The target is a bacterial arginine--tRNA ligase.

Target sequence: MKLADLLDEALERARRLVAEKNPDMSADELENLAKVVGIGAVKYADLSKNRTTDYVFDWDNMLAFEGNTAPYMQYAYTRVLSVFRKAGIDENAMIDAPVVIAEDREAQLAARLLQFEETLSVVAREGTPHVMCAYLYDLAGLFSGFYEHCPILSAESEETRNSRLKLALLTAKTLKLGLDTLGIETVERM

Starting minibinder: MSFEDRYANTFERLRRLLSSEDDREAFKKFVESVLSDDERDEIRRVLREFLRSKGLDGDIRRR

In silico complex, binder last:
């Protein structure tokens, strides 16, 4: 199968998926979303070293919003943006927020965020995009656990709420920059 | 078509972003757009305090 045919198939599948998940989105926005999701999924599947085996494209898995996929990372990014939208808070307001760590999930997420610079350095030095893929997958999983177990907007104090918003912001910035190094775009809603 | 030929823009993008590694200032600015030196130092300190409060300082030293 030629690359152009592969991308056309990914785009068609992404169109059905994003339309199902976003019934009220405009046709132009849906088409852009489908392109970002479909192209990202193909790039990520190849860059994550699936090519070292006789890879048969598993369209359902590579387009899934869970597991080691670009849509999973893109979705995590949009969940952070949705939190700031719901709160009515400009993301830049959290730049100076102090960090407080009181839960294991906060600590695990924060520790992984600290590893981004070293990860990027390894990727640059060794030309190994799959190392970035593995980092982003682990980061998205830690964020998912943090998001589910550490309430952000209903946190018990303003200090905790602002710290969790800060951690979410740093996660979104890291996901976006990591995906950008892979040539994979993010979107604000999906 | 080879893997590299198929995704030449992706590999070129990685090289452009990371070729500034020979220019330490540009690489550092790129990383600091995500997490500044001050933010990293704060997070390291707060994380170590948390791990000590839980009796987990061995994990810090193990790493």
């Amino acid at each position: 199968m030629k690359l152009a045919d592969l991308l056309d198939e990914a785009l068609e599948r992404a169109r059905r998926l994003v339309a199902e998940k976003n019934p009220d989105m405009s046709a132009d926005e849906l088409e852009n979303l489908a392109k970002v999701v479909g192209i990202g999924a193909v790039k990520y599947a190849d860059l994550s070293k699936n090519r070292t085996t006789d890879y048969v494209f598993d369209w359902d898995n590579m387009l899934a919003f869970e597991g080691n996929t670009a849509p999973y990372m893109q979705y995590a990014y949009t969940r952070v943006l949705s939190v700031f939208r719901k709160a009515g808070i400009d993301e830049n307001a959290m730049i100076d927020a102090p960090v407080v760590i009181a839960e294991d999930r906060e600590a695990q997420l924060a520790a992984r965020l600290l590893q981004f610079e070293e990860t990027l350095s390894v990727v640059a030095r060794e030309g190994t995009p799959h190392v970035m893929c593995a980092y982003l997958y682990d980061l998205a999983g830690l964020f998912s656990g943090f998001y589910e177990h550490c309430p952000i907007l209903s946190a018990e104090s303003e200090e905790t709420r602002n710290s969790r918003l800060k951690l979410a912001l740093l996660t979104a910035k890291t996901l976006k920059l990591g995906l950008d190094t892979l040539g994979i775009e993010t979107v604000e809603r999906m | 078509m080879s893997f590299e030929d198929r995704y030449a823009n992706t590999f070129e993008r990685l090289r452009r972003l990371l070729s500034s590694e020979d220019d330490r200032e540009a690489f550092k600015k790129f990383v600091e757009s995500v997490l500044s030196d001050d933010e990293r130092d704060e997070i390291r300190r707060v994380l170590r305090e948390f791990l000590r409060s839980k009796g987990l300082d061995g994990d810090i030293r193990r790493r």

All structures and binding outcomes here are computed, and none has been measured.

## Candidate 1: F3R/V34A

The binder's F3, in helix 1, packs against the target's D46, L47 and R51, while its V34, in helix 2, meets target K173, T174 and L177. The candidate comes out ahead in the prediction and becomes the incumbent. R3 hydrogen-bonds to the target backbone at D46 and K49, and A34 keeps only K173. Arginine may suit this polar patch, though either edit could be responsible.

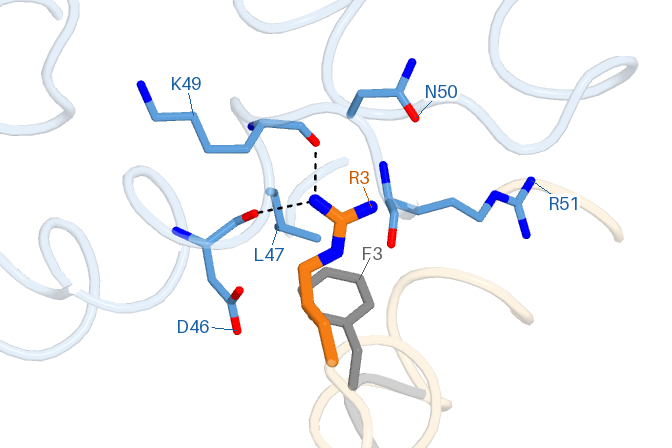
F3R beside target D46, L47 and R51, with the old side chain gray, the new one orange and target residues blue. Only one of the repeated predictions is pictured each time, with dashes for its possible hydrogen bonds; a bond that most other predictions lack is treated as absent in the text.

## Candidate 2: F30H/L47F

Binder F30 rests on target L120, L177 and T181, and binder L47, in helix 3, on target I101, A107 and A111. The prediction puts this pair far behind, with no reliable placement of the binder. Histidine may be too polar for the first patch, or phenylalanine too bulky for the second.

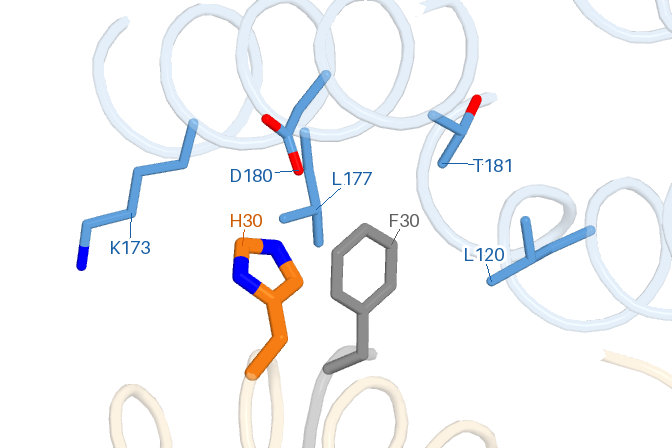
F30H, overlaid on the earlier pose, near target L120, L177 and T181.

## Candidate 3: F11Y/S33Y

Binder F11 lies against target P129, and S33 only grazes target K173 and L177. The candidate falls far behind in the prediction. Y11 adds target G127 and Y33 packs on K173, contacts that do not explain the loss.

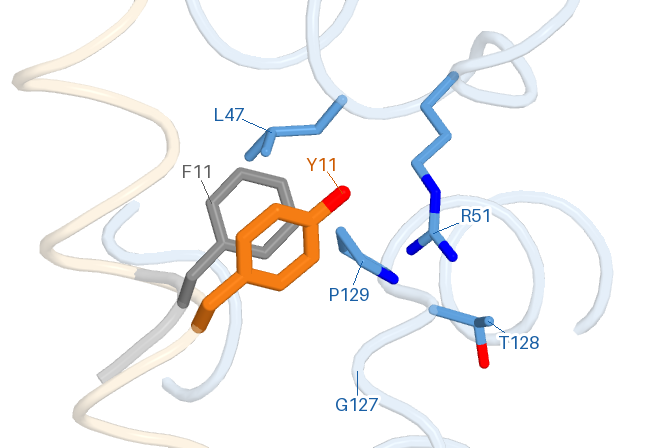
F11Y near target G127 and P129.

## Candidate 4: R13A/L47A

Binder R13 hydrogen-bonds to the backbone of target D180, while binder L47 covers target I101, A107 and A111. This candidate also comes out far behind, and its position on the target is uncertain. Alanine can supply neither the side-chain hydrogen bond nor leucine's nonpolar reach, and either loss could matter.

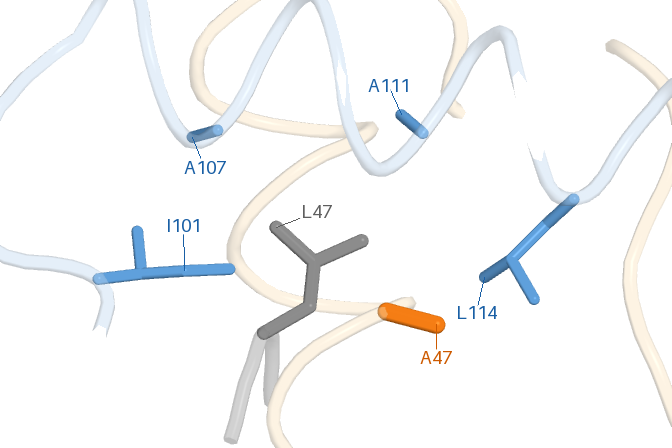
L47A, overlaid on the earlier pose, near target I101, A107 and A111.

## Candidate 5: R6F/L18A/I43L

Binder R6 touches target L3; L18 meets target S121, A124 and R125; and I43 sits on target V99, A110 and L114. Together the edits come out ahead in the prediction and are carried forward. F6 spreads across target L3, L7, I39, V42 and K43, L43 trades A110 for L113, and A18 just brushes A124. Covering the largely nonpolar patch with a ring is a plausible source of the gain, although that edit is not isolated.

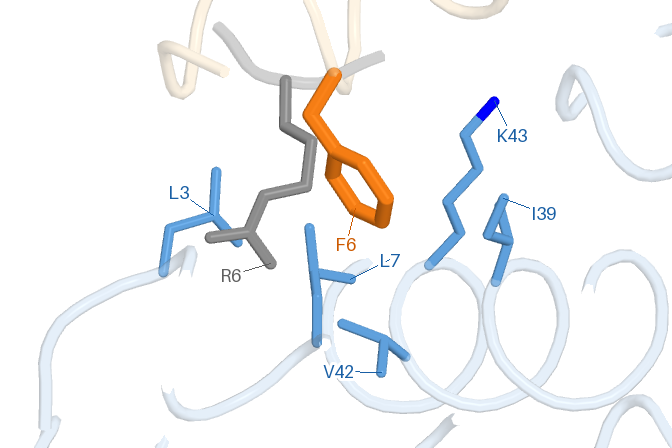
R6F, with the old binder overlaid on the new pose, among target L3, L7, I39, V42 and K43.

## Candidate 6: R13N/L35M

Binder R13 now forms a salt bridge with target D180 and touches T181. L35, in the loop after helix 2, contacts target L170. The prediction places the candidate ahead, making it the incumbent. N13 hydrogen-bonds to the D180 backbone, M35 reaches target L113 as well as L170, and binder N9 gains a hydrogen bond to target K43. The salt bridge appears dispensable, perhaps because the new contacts compensate.

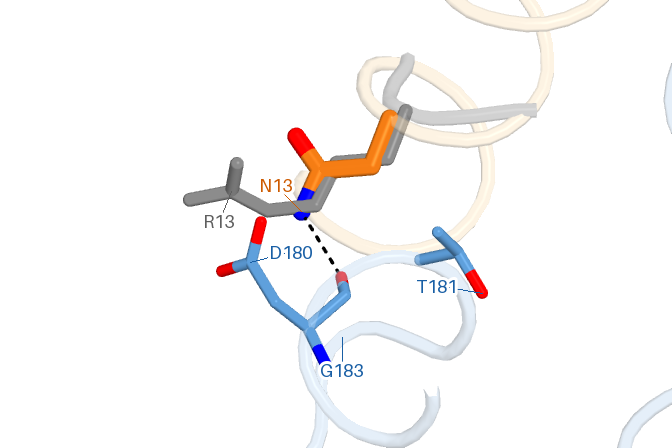
R13N beside target D180 and T181.

## Candidate 7: S20I/F27W/R62L

Binder F27 packs against target E117, L120 and S121, whereas S20 and R62 have no lasting target contact. The candidate comes out ahead, and all three edits stay. W27 adds target A124 and a hydrogen bond to E117, while binder E21 gains one to target S121. I20 remains off the interface and L62 skims target L114. Tryptophan is the likeliest contributor, since its broad ring and NH suit a mixed nonpolar and acidic surface.

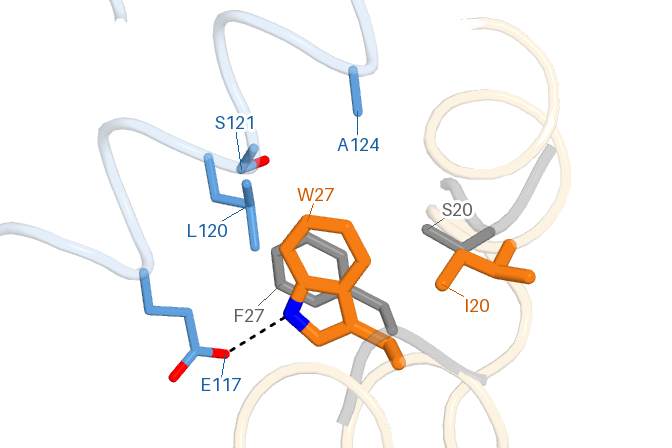
F27W and S20I, with target E117, L120, S121 and A124.

## Candidate 8: N9D/W27F/F30Y

Binder N9 hydrogen-bonds to target K43, W27 to target E117, and F30 lies on target L120, L177 and T181. In the prediction, this combination lands behind the incumbent. D9 and F27 lose those hydrogen bonds and F27 lets go of A124, while Y30 keeps the old packing. Suspicion therefore falls mainly on positions 9 and 27.

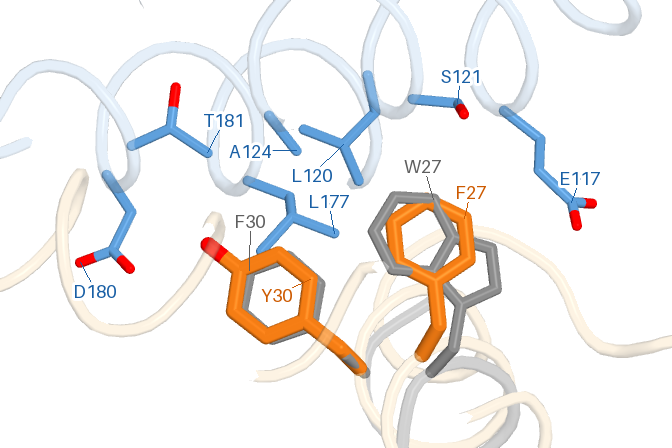
W27F and F30Y near target E117, L120, A124 and L177.

## Candidate 9: F6M/E42D

Binder F6 covers the patch around target L7 and I39, and E42 packs on target V99 and hydrogen-bonds to its backbone. The result is about level, so the incumbent stays. M6 retains target L3, V42 and K43 and adds a backbone hydrogen bond to K43, while the shorter D42 loses steady contact. A flexible nonpolar side chain seems adequate at position 6, and the V99 bond may matter little.

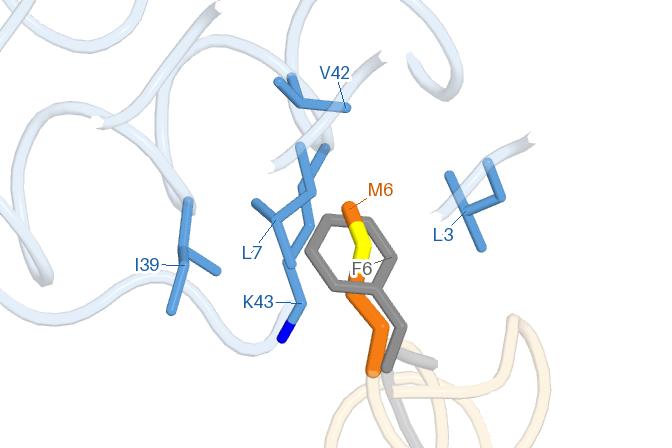
F6M among target L3, L7, I39, V42 and K43.

## Candidate 10: Y7F/E42K/L47D

Binder Y7 hydrogen-bonds to target D46, E42 to target V99, and binder L47 rests on target I101, A107 and A111. The candidate trails far behind in the prediction. F7 loses the hydrogen bond and K42 disengages. D47 gives up I101 and A107, forming a salt bridge with target R112 but also approaching the like-charged D138. Putting a carboxylate on a nonpolar patch is probably a major cost.

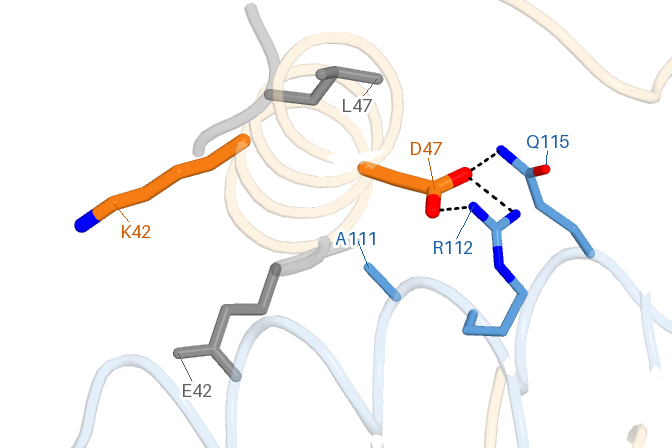
L47D and E42K, with the old binder overlaid on the new pose, and target A111, R112 and Q115.

## Candidate 11: A34R/E39Q/F50M

Binder A34 now touches target F116, K173 and L177; E39 pairs with target K166; and F50 lies along target I101 through D104 and A107. The prediction leaves this candidate behind. R34 and Q39 hydrogen-bond to the target backbone at L113 and I95, respectively, but Q39 loses the salt bridge and M50 keeps only I101 and A107. Binder M35 and L43 also lose target L113. The new polar contacts apparently fail to repay the lost packing.

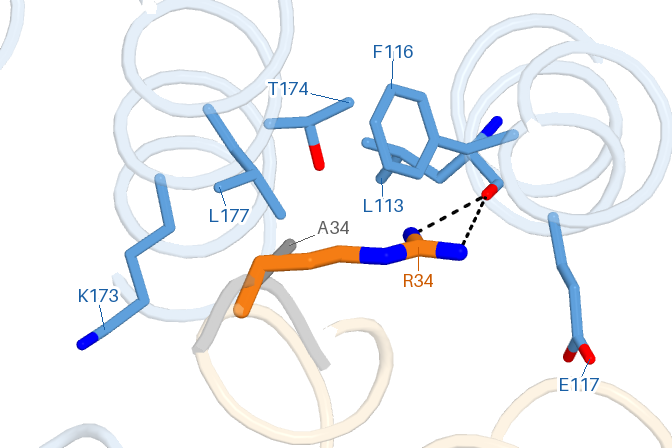
A34R near target L113, F116, K173 and T174.

## Candidate 12: R3H/F30I/L43P

Binder R3 now touches target L3, F30 covers target L120, L177 and T181, and L43 nestles among target V99, A110, L113 and L114. The candidate comes out far behind, without a dependable binding mode. Proline lacks a backbone NH and probably disrupts helix 3, though the other edits may contribute.

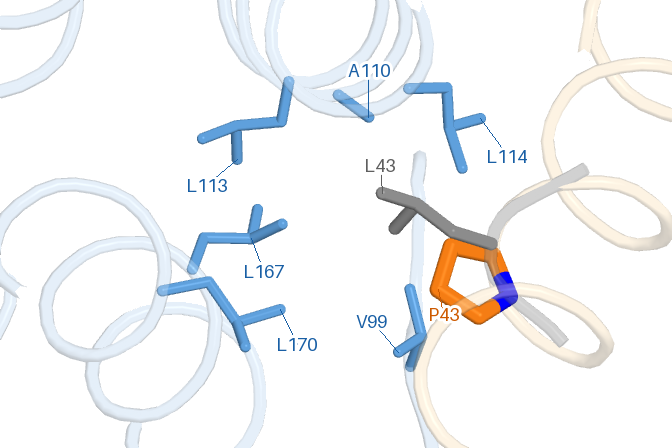
L43P near target V99, A110, L113 and L114.

## Candidate 13: L43D/F50N

Binder L43 and F50 pack at separate points along helix 3, near target L114 and I101 respectively. With both replaced, the design drops far behind, and the prediction cannot place it confidently. Small polar side chains would likely shed water here while restoring little of the packing.

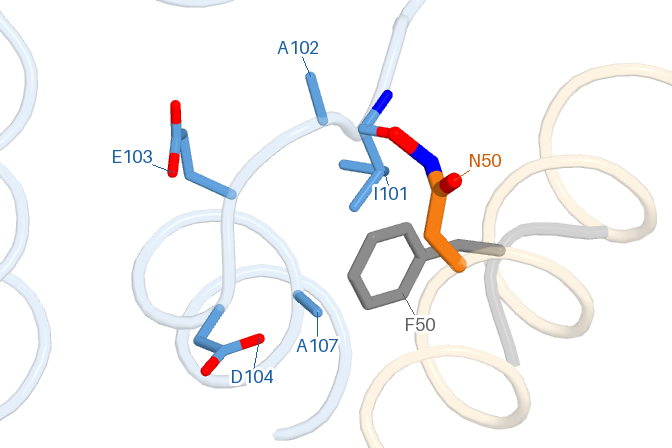
F50N near target I101, E103 and A107.

## Candidate 14: F6I/W27T/V31T

Binder F6 spans the patch around target L7, W27 stretches from target E117 to A124, and V31 touches E117. The prediction ranks the candidate far behind. I6 packs only on L7, with a backbone hydrogen bond to target K43, and T27 loses steady contact. T31 meets target F116 and hydrogen-bonds to E117, which seems insufficient to replace the coverage of two aromatic side chains.

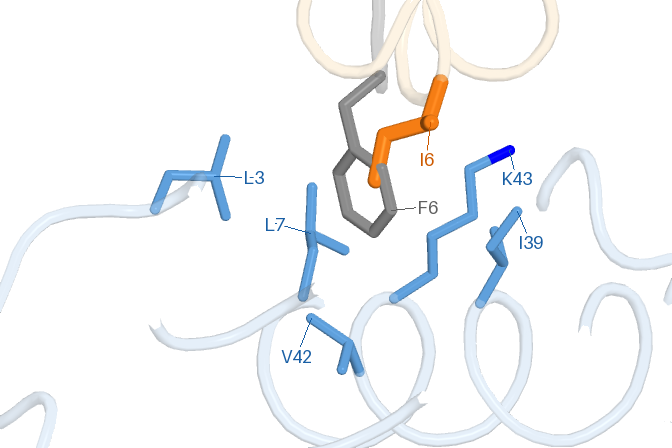
F6I among target L3, L7, I39, V42 and K43.

## Candidate 15: T10S/E21G

Binder T10 packs on target L47 and L182 and hydrogen-bonds to target K43 and the L182 backbone. E21 bonds to target S121 and forms a salt bridge with R125. This pair comes out behind in the prediction. S10 keeps only the backbone bond, and G21 has no steady partner. Both losses could count, and glycine may also loosen helix 1.

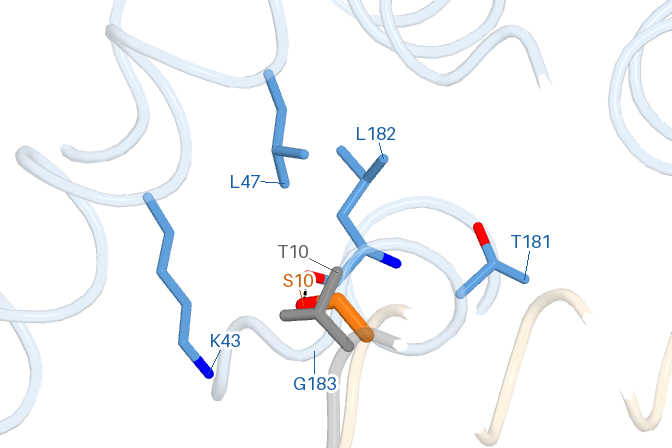
T10S near target K43, L47 and L182.

## Candidate 16: F30Y/R61P

Binder F30 sits on target L120, L177 and T181, while R61 has no regular target contact. The prediction is essentially a draw, and the incumbent remains. Y30 preserves the packing and P61 stays clear of the target. The added hydroxyl appears tolerated, supporting the idea that candidate 8 suffered from its other edits.

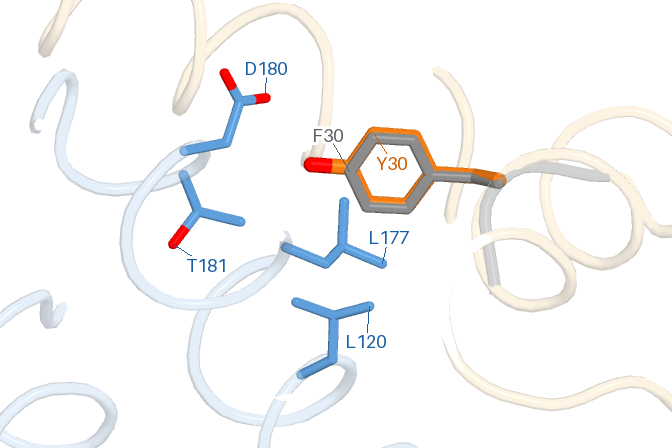
F30Y near target L120, L177 and T181.

## Candidate 17: T10S/M35F

Binder T10 joins target K43, L47 and L182, and M35 touches target L113 and L170. The candidate finishes behind in the prediction. F35 keeps methionine's partners, while S10 again retains only its bond to the L182 backbone. Two setbacks sharing T10S suggest that threonine's methyl group matters, although neither tests it alone.

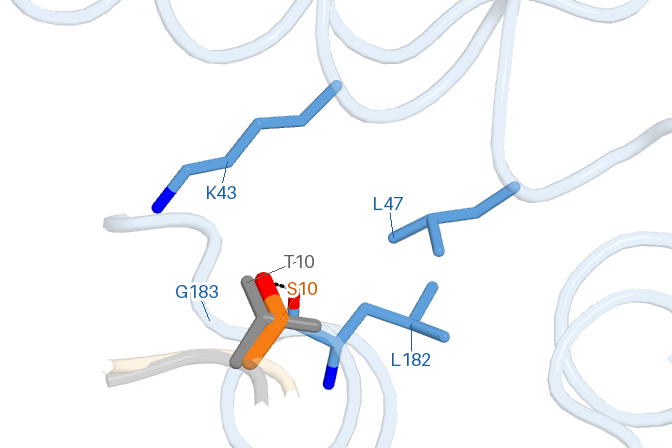
T10S with target K43, L47, L182 and G183.

## What the predictions favor

The best design is candidate 7, combining F3R/V34A, R6F/L18A/I43L, R13N/L35M and S20I/F27W/R62L. It comes out far ahead of the start, with a confidently predicted interface.

Final sequence: MSREDFYANTFENLRRLASIEDDREAWKKFVESAMSDDERDELRRVLREFLRSKGLDGDIRLR

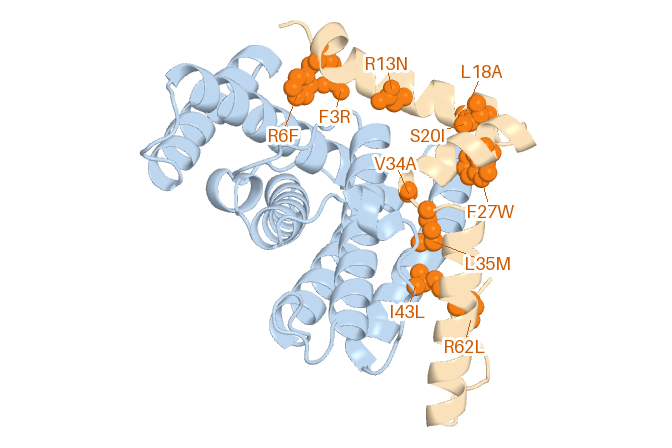
The final complex, with the target pale blue, the binder pale orange and side chains that differ from the start as orange spheres.

The predictions favor nonpolar coverage from all three binder helices, though the evidence comes from combined edits. Helix 1 does well with phenylalanine or methionine at position 6, near target L3 and V42. Helix 2 favors tryptophan at 27, beside target E117, and phenylalanine or tyrosine at 30, over target L120 and L177. Small alanine serves at 34, followed by methionine in the loop. Helix 3 favors leucines at 43 and 47 and phenylalanine at 50, against the target surface from V99 to L114.

Around this core, the favored design places binder T10 and N13 against the target backbone at L182 and D180, and binder E21 against target S121 and R125. The predictions discourage charge or proline in place of the helix 3 leucines, any of the replacements tried for binder L47, shrinking positions 10 or 27, and trading broad packing for an extra hydrogen bond or salt bridge.